# Substitutions in a minibinder against a CENP-V/GFA domain protein

The target was a CENP-V/GFA domain-containing protein from Gammaproteobacteria: MKGHCLCGNVTIELEDINTFEACHCTMCRRWGSGPLMAIHSHSKPDIKGEESMTIYPSSAWAERAFCHKCGTNLYYHQLSSETYVLSLGLFQENPNLTFESQIFIDRKPDYYEFANDTVNLTQQQLFDKFAEKGIRPKD

The starting design was a 63-residue minibinder: GRNYSPEQLEEIIEILMKYMTDDDRQDFLHSQYLFEKAGGPTKKEFKRFAQDQIDRYLEKVAQ

The two are predicted to dock like this:
């Protein structure tokens, strides 16, 4: 699948991915004025036009990229891995996309709702999954 | 970074998450979720990843 920013100076290509997830976290909602509709790649995609990109270190764990010529948000990159969380709207030619899940659903404002039947995770449920891997905070 | 026992790690995470911004708490958990989703790591691998992410945060706030 192949996608591009508004001006076309940045292009991103990867193998077809047929599922996407919405992230309602506060940083995503501030970044894009809505949830991040995200495709997850666990290898670095083929990116052309990197000279038109700006990288913002958004946390201790991640950076966010955008095209500095047209302002299109491109991806969130987990710094300690090859995991890229790509903006779905870059890729408008894959007809097989399924809306699979929503994370930080308890951080979603009340003024919108998706009609899709999705697996939804709250912040506490994400914490509980983390704790089940052998780290258990006090209640 | 340090090598924490399970009990030490739990205490450190609990303390740090109290002082994190909402953005940082959410992104810390998001980072763990992405790591789990990427390849189904073992408990040991997941714990080591969590320790590394804590070390990254501590290095950042020390600046």
């Amino acid at each position: 699948m192949k996608g591009h920013c508004l001006c076309g100076n940045v292009t991103i290509e990867l193998e077809d991915i047929n599922t996407f997830e919405a992230c309602h976290c506060t940083m995503c909602r501030r970044w894009g004025s809505g949830p991040l509709m995200a495709i997850h790649s666990h290898s670095k995609p083929d990116i052309k036009g990197e000279e038109s990109m700006t990288i913002y270190p958004s946390s201790a764990w991640a950076e966010r990229a955008f095209c500095h010529k047209c302002g299109t948000n491109l991806y969130y990159h987990q710094l300690s891995s090859e995991t890229y969380v790509l903006s779905l709207g870059l890729f408008q030619e894959n007809p097989n996309l399924t809306f699979e899940s929503q994370i930080f659903i308890d951080r979603k404002p009340d003024y919108y709702e998706f009609a899709n039947d999705t697996v939804n995770l709250t912040q506490q449920q994400l914490f509980d999954k983390f704790a089940e891997k052998g780290i258990r905070p006090k209640d | 970074g340090r090598n924490y026992s399970p009990e030490q790690l739990e205490e450190i995470i609990e303390i740090l998450m109290k002082y994190m911004t909402d953005d940082d708490r959410q992104d810390f958990l998001h980072s763990q979720y992405l790591f789990e989703k990427a390849g189904g790591p073992t408990k040991k691998e997941f714990k080591r990843f969590a320790q590394d992410q804590i070390d990254r945060y501590l290095e950042k706030v020390a600046q």

Binder helix 2 lay across the target's strands and loops, meeting Thr26, Tyr76, Gln78 and Phe104. The site also included target Trp61, on a loop, and a target helix bearing Leu126, Phe127 and Phe130. Nothing was tested at the bench; all structures and outcomes were computed.

## 1. Leu29Val and Gly40Pro

Binder Leu29, in helix 2, touched target Gln123 and Phe127; Gly40, in a binder loop, had no steady contact. The candidate scored above the start and became the running best. Val29 kept both contacts and added target Phe104 and Leu126, suggesting that a compact side chain fitted more deeply. Pro40 made no steady contact but may have stiffened the loop, so either could deserve the credit.

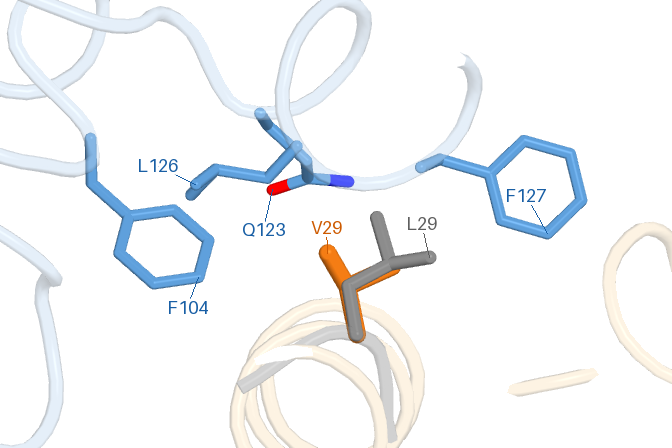
Leu29Val, with the old side chain gray, the new one orange, and target Phe104, Gln123, Leu126 and Phe127 blue. These views use one predicted model apiece and draw its polar contacts as dashes; the text counts only contacts that most of the models share.

## 2. Leu34Glu and Arg56Glu

Binder Leu34, in helix 2, rested on target Tyr76, Gln78, Thr83 and Val85, while binder Arg56, in helix 3, met target Ala60, Trp61 and Leu79. This pair was predicted to bind far worse. Glu34 hydrogen-bonded to target His40 but sat near the negative charge of target Glu21, and Glu56 only grazed the target. Charge repulsion and lost packing were both plausible causes.

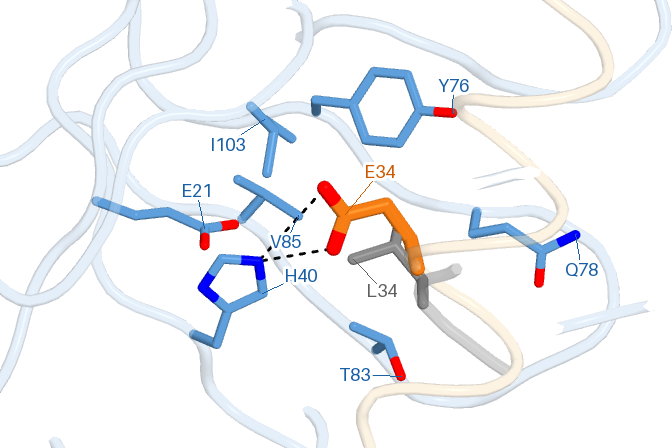
Leu34Glu among target Glu21, His40, Tyr76 and Val85.

## 3. Ile13Ser and Glu36Ile

Ile13, in binder helix 1, brushed target Phe127. Glu36, in binder helix 2, touched target Phe130 and formed a salt bridge with target Lys133. The substitutions were computed to be favorable and were carried forward. Ser13 had no steady contact, while Ile36 lay against the same two target residues as the glutamate. The salt bridge may not have repaid the cost of holding a carboxylate beside an aromatic ring, though neither substitution was isolated.

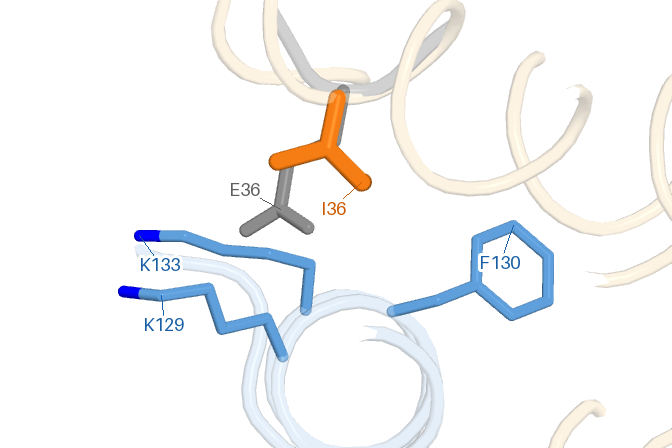
Glu36Ile beside target Lys129, Phe130 and Lys133.

## 4. Gln32Asp and Arg56Ile

Gln32, in binder helix 2, lay against target Phe127 and Phe130, and binder Arg56 against target Ala60 and Trp61. The candidate scored far below the running best. It could not be placed reliably on the target, so no contacts explained the result. A charge between two phenylalanines may have been costly, as may losing the arginine.

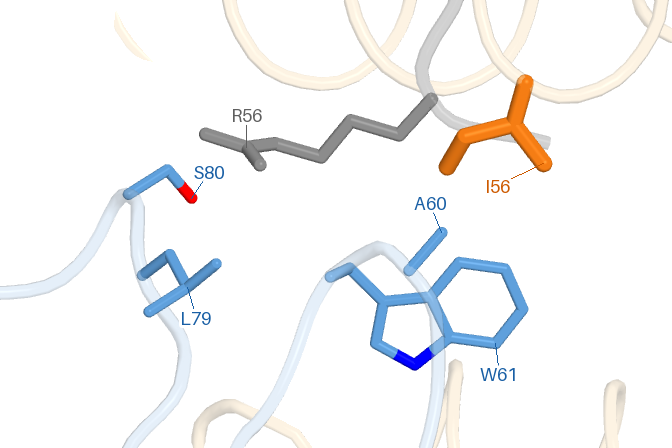
Arg56Ile with target Ala60, Trp61, Leu79 and Ser80.

## 5. Gln32Met and Lys60Ser

Binder Gln32 contacted target Phe127 and Phe130; Lys60, in binder helix 3, touched target Ala60. Predicted binding hardly moved, and neither substitution was kept. Met32 met both rings and Ser60 only skimmed the alanine, suggesting that both changes were tolerated.

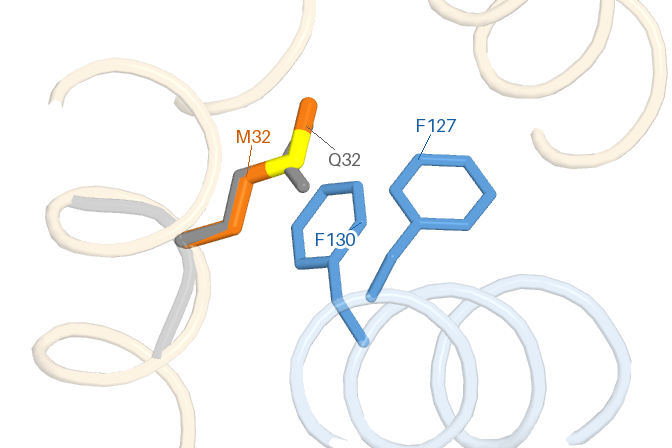
Gln32Met beside target Phe127 and Phe130.

## 6. Glu10Ile and Gln32Met

Glu10, in binder helix 1, touched target Phe127 and Ala131, near binder Gln32 on target Phe127 and Phe130. This candidate was predicted to bind better and became the running best. Both new side chains kept those partners, and binder Pro41 gained a backbone-to-backbone hydrogen bond with target Lys138. Isoleucine probably suited this nonpolar patch better than glutamate, although it was never tried alone.

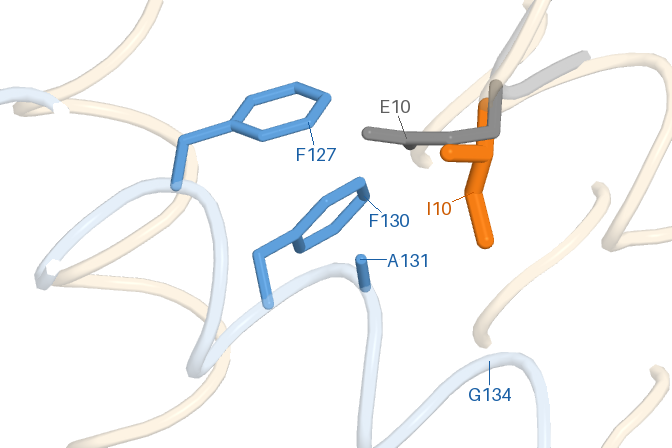
Glu10Ile with target Phe127, Phe130, Ala131 and Gly134.

## 7. Pro6Ser and Gln53Leu

Pro6, in binder helix 1, touched target Gly134. Gln53, in binder helix 3, leaned on target Trp61 and hydrogen-bonded to it through the backbone. The candidate scored level with the running best and was set aside. These contacts all persisted, consistent with a backbone bond needing no particular side chain.

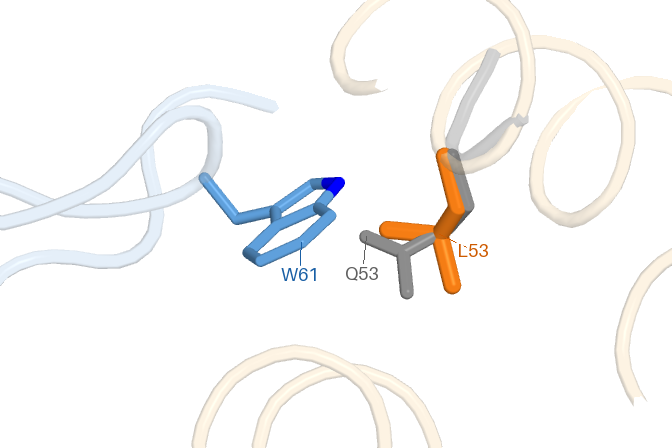
Gln53Leu beside target Trp61.

## 8. Glu14Trp and Leu34Val

Glu14, in binder helix 1, met target Phe127, and binder Leu34 covered target Tyr76, Gln78, Thr83 and Val85. The pair was computed to be neutral and was not retained. Trp14 added target Gln124, while Val34 lost target Tyr76 and Val85. The effects may have been small or may have cancelled.

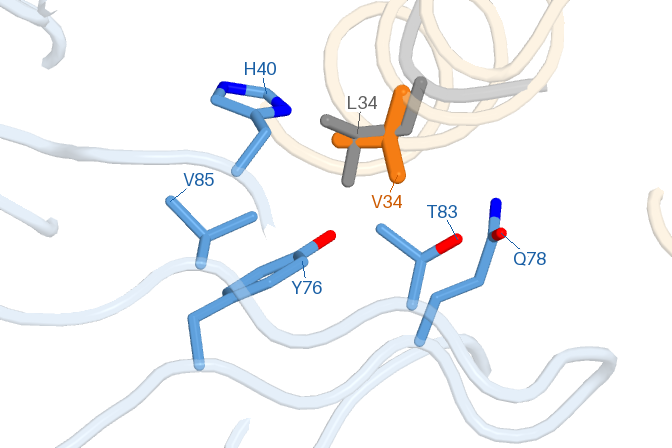
Leu34Val with target Tyr76, Gln78, Thr83 and Val85.

## 9. Asp23Ser and Asp27Asn

In binder helix 2, Asp23 hydrogen-bonded to target Thr26 and touched target Met27, while Asp27 hydrogen-bonded to target Ser59 and Tyr76. Predicted binding was about the same, so the running best stood. Ser23 made only glancing contact, and Asn27 rested against target Ser59 and Trp61. The lost hydrogen bonds may have offered little advantage over bonds to water.

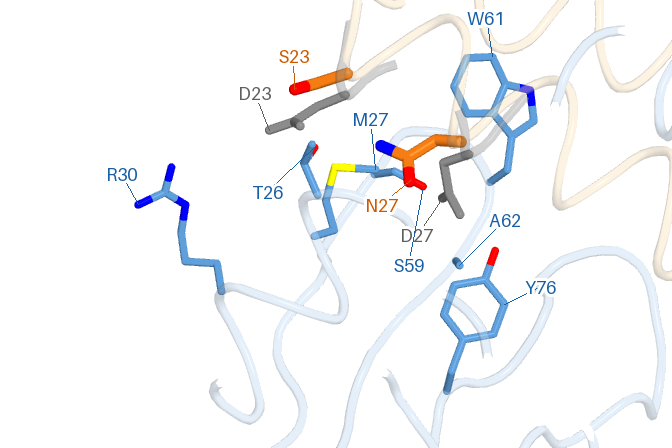
Asp23Ser and Asp27Asn with target Thr26, Met27, Ser59, Trp61 and Tyr76.

## 10. Thr42Tyr and Phe46Ile

Thr42, in a binder loop, grazed target Pro137, Lys138 and Asp139. Phe46, in binder helix 3, sat against target Phe130, Lys133 and Gly134. Together the substitutions were computed to be unfavorable. Tyr42 had no steady contact, and Ile46 kept the same partners. Isoleucine may have covered them less fully than a ring, but the contacts did not settle the cause.

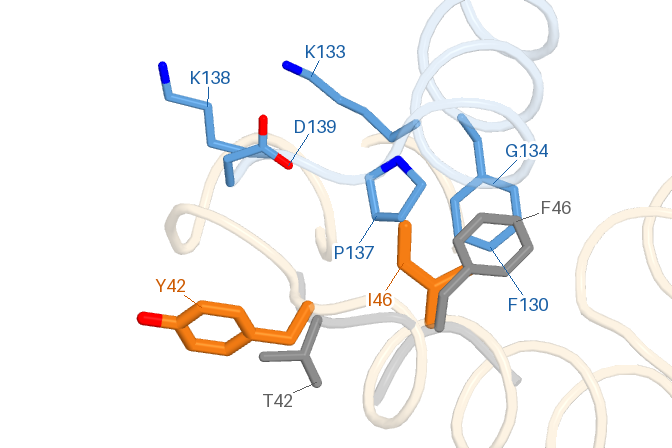
Thr42Tyr and Phe46Ile with target Phe130, Lys133, Gly134 and Lys138.

## 11. Ile36Ser and Ala38Thr

In binder helix 2, Ile36 touched target Phe130 and Lys133, and Ala38 touched target His42. The candidate scored about even with the running best and was not kept. Ser36 met target Lys129 and Lys133, while Thr38 stayed on the histidine. Position 36 apparently did not require hydrophobic bulk.

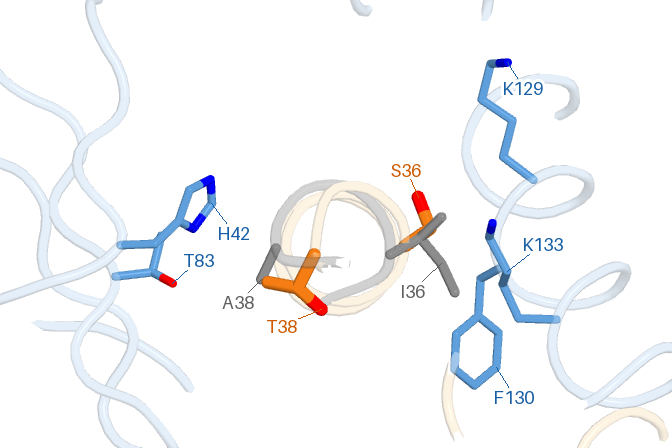
Ile36Ser and Ala38Thr with target His42, Lys129, Phe130 and Lys133.

## 12. Glu14Met and Glu45Gln

Binder Glu14 lay against target Phe127; Glu45, in binder helix 3, had no lasting contact. No clear change in binding was predicted, and the running best remained. Met14 kept the ring contact and Gln45 gained none, so neither charge seemed important.

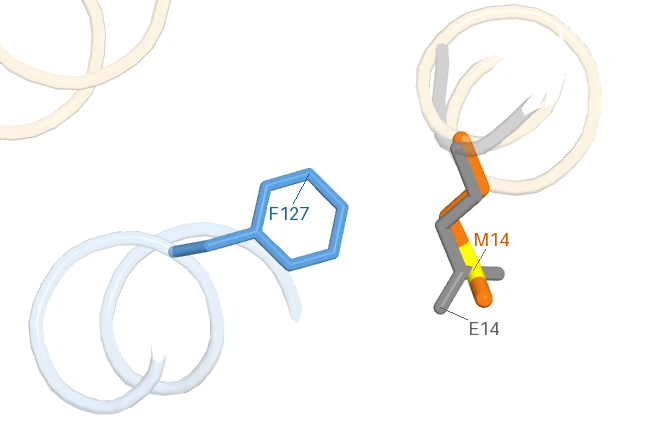
Glu14Met beside target Phe127.

## 13. Gln26Asp and Phe46Ser

Gln26, in binder helix 2, nestled among target Cys25, Thr26, Phe104 and Arg107, hydrogen-bonding to the threonine's backbone and side chain. Binder Phe46 met target Phe130, Lys133 and Gly134. The candidate scored below the running best. Asp26 kept those bonds and added a hydrogen bond to target Gln123 and a salt bridge to target Arg107. Ser46 bonded to the backbone of target Gly134 but lost target Lys133. The new polar contacts may not have repaid the cost of desolvation or lost aromatic packing.

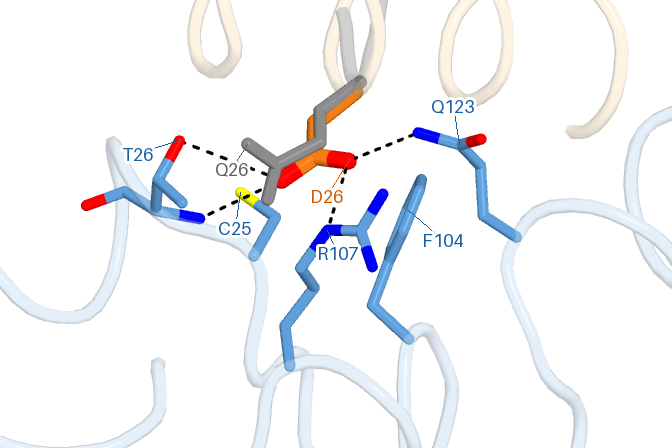
Gln26Asp among target Cys25, Thr26, Phe104, Arg107 and Gln123.

## 14. Glu14Ala and Gln51Leu

Binder Glu14 touched target Phe127, while Gln51, in binder helix 3, had no steady partner. The computed effect was neutral, and neither substitution was carried forward. Even Ala14 reached the ring, suggesting that the contact needed little side chain. Leu51 stayed out of the interface.

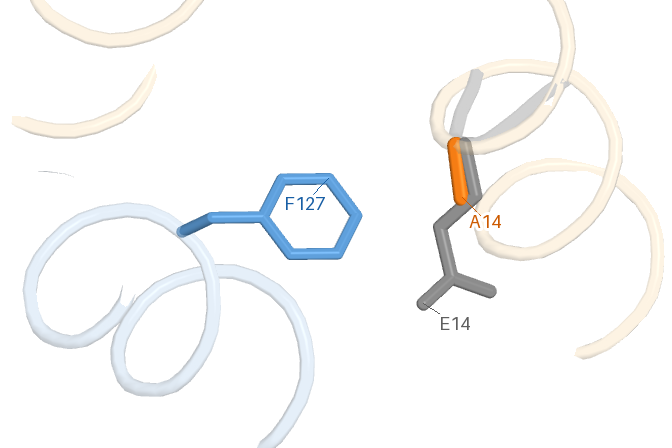
Glu14Ala beside target Phe127.

## 15. Glu45Gln and Lys60Tyr

In binder helix 3, Glu45 lacked a stable contact and Lys60 met target Ala60. The candidate scored much like the running best, which stayed in place. Gln45 found no partner, and Tyr60 met the same alanine, which probably offered a ring little extra surface.

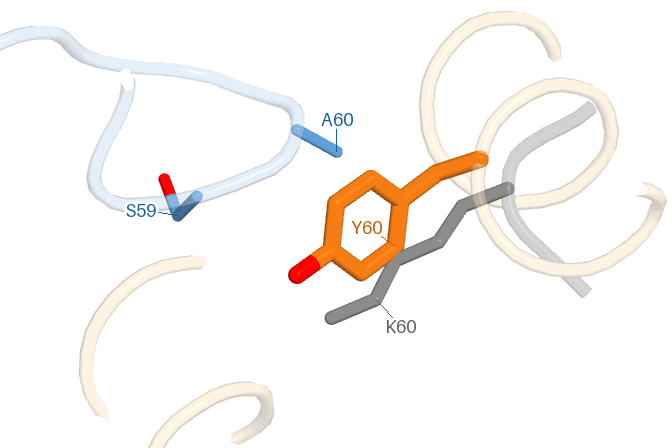
Lys60Tyr with target Ser59 and Ala60.

## 16. Val29Met and Ser31Arg

In binder helix 2, Val29 sat among target Phe104, Gln123, Leu126 and Phe127, and Ser31 hydrogen-bonded to target Gln78 through backbone and side chain. The pair was predicted to bind far worse. Met29 lost target Phe104 and Leu126, and Arg31 touched target Trp61 and Gln78 without those bonds. Binder Met20 and Asp23 also lost contacts, suggesting that one or both longer side chains displaced the helix.

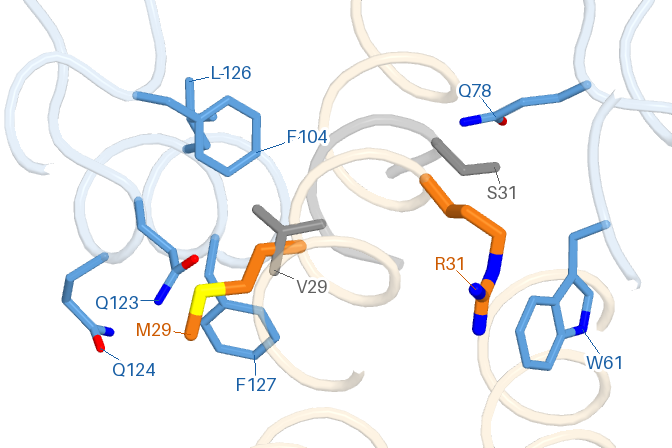
Val29Met and Ser31Arg with target Trp61, Gln78, Phe104, Leu126 and Phe127.

## 17. Met32Gln and Ala38Ser

Binder Met32 rested on target Phe127 and Phe130, and binder Ala38 on target His42. Predicted binding was essentially unchanged, and the running best was retained. Both replacements kept their partners, so glutamine and methionine appeared interchangeable at position 32.

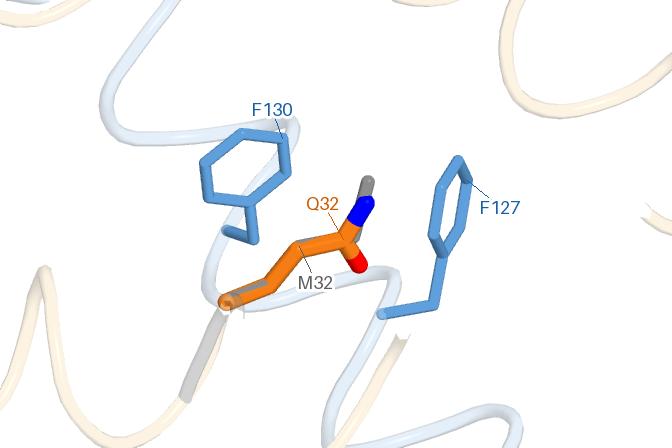
Met32Gln beside target Phe127 and Phe130.

## 18. Lys37Ser and Ala50Leu

Lys37, in binder helix 2, touched target His40; Ala50, in binder helix 3, just reached target Phe130. This pair was computed to make little difference and was set aside. Ser37 traded its contact for a backbone hydrogen bond to target His42, and Leu50 met the phenylalanine more fully. Small gains and losses may have balanced.

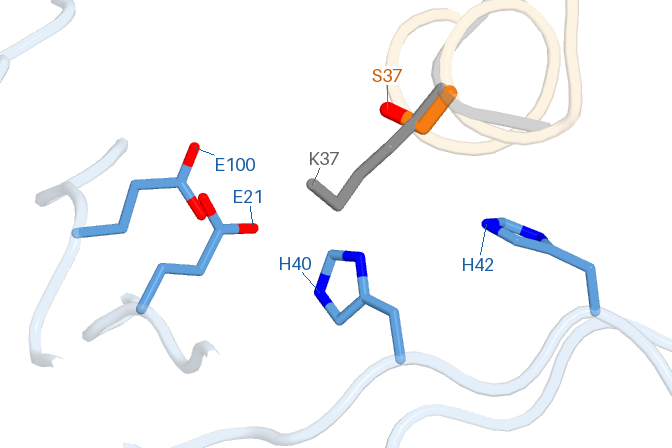
Lys37Ser with target Glu21, His40, His42 and Glu100.

## 19. Glu14Leu and Asp52Leu

Binder Glu14 contacted target Phe127, and Asp52, in binder helix 3, brushed target Ser80. The candidate scored on a par with the running best and did not replace it. The leucines reproduced the old contacts, probably burying little more surface at these edges.

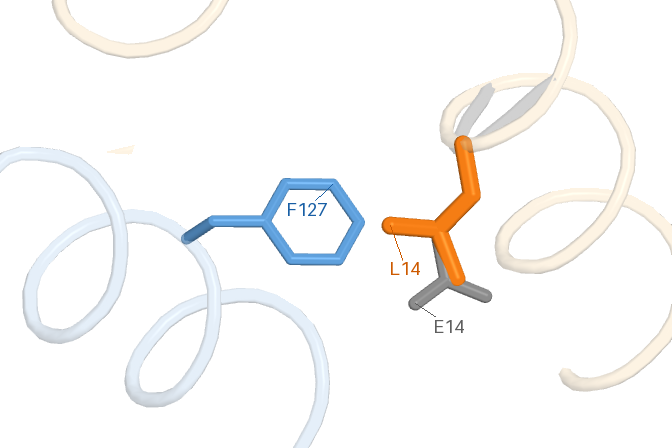
Glu14Leu beside target Phe127.

## The overall best and what the target wants

Candidate 6 was the overall best, carrying Glu10Ile, Ile13Ser, Leu29Val, Gln32Met, Glu36Ile and Gly40Pro. It scored far above the start, and its interface was predicted with confidence.

Its sequence was: GRNYSPEQLIEISEILMKYMTDDDRQDFVHSMYLFIKAGPPTKKEFKRFAQDQIDRYLEKVAQ

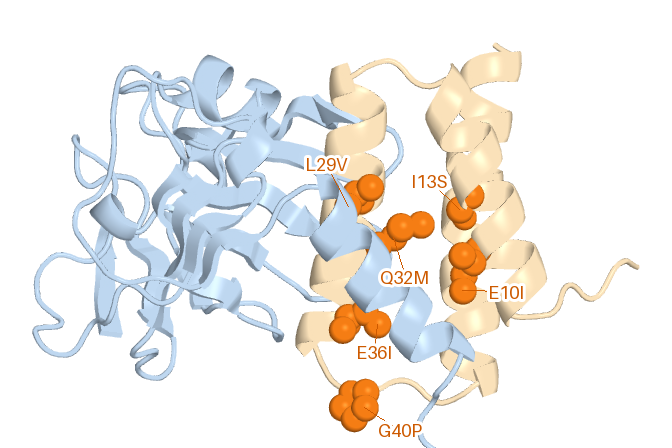
The final complex, with the target pale blue, the binder pale orange, and side chains that differ from the start as orange spheres.

Because substitutions came in pairs, preferences at single positions remained inferences. Binder helix 2 carried most of the modelled interface. There the predictions favored a compact valine at 29 between target Phe104 and Leu126, a small hydrogen-bonding serine at 31 facing target Gln78, and a nonpolar residue at 34. They also favored keeping binder Gln26 against target Thr26, and uncharged side chains at binder positions 10, 32 and 36 along the target helix bearing Phe127 and Phe130. In binder helix 3, they favored retaining aromatic Phe46 against target Phe130 and the long Arg56 side chain against target Trp61. Binder His30 and Tyr33 hydrogen-bonded to target Tyr76 and Glu21, respectively, but were never varied.

Binder positions 14, 38, 45 and 60 tolerated change without predicted gain. The predictions argued against acidic residues at binder positions 26, 32 and 34, long side chains at 29 and 31, and giving up the ring at 46 or the arginine at 56.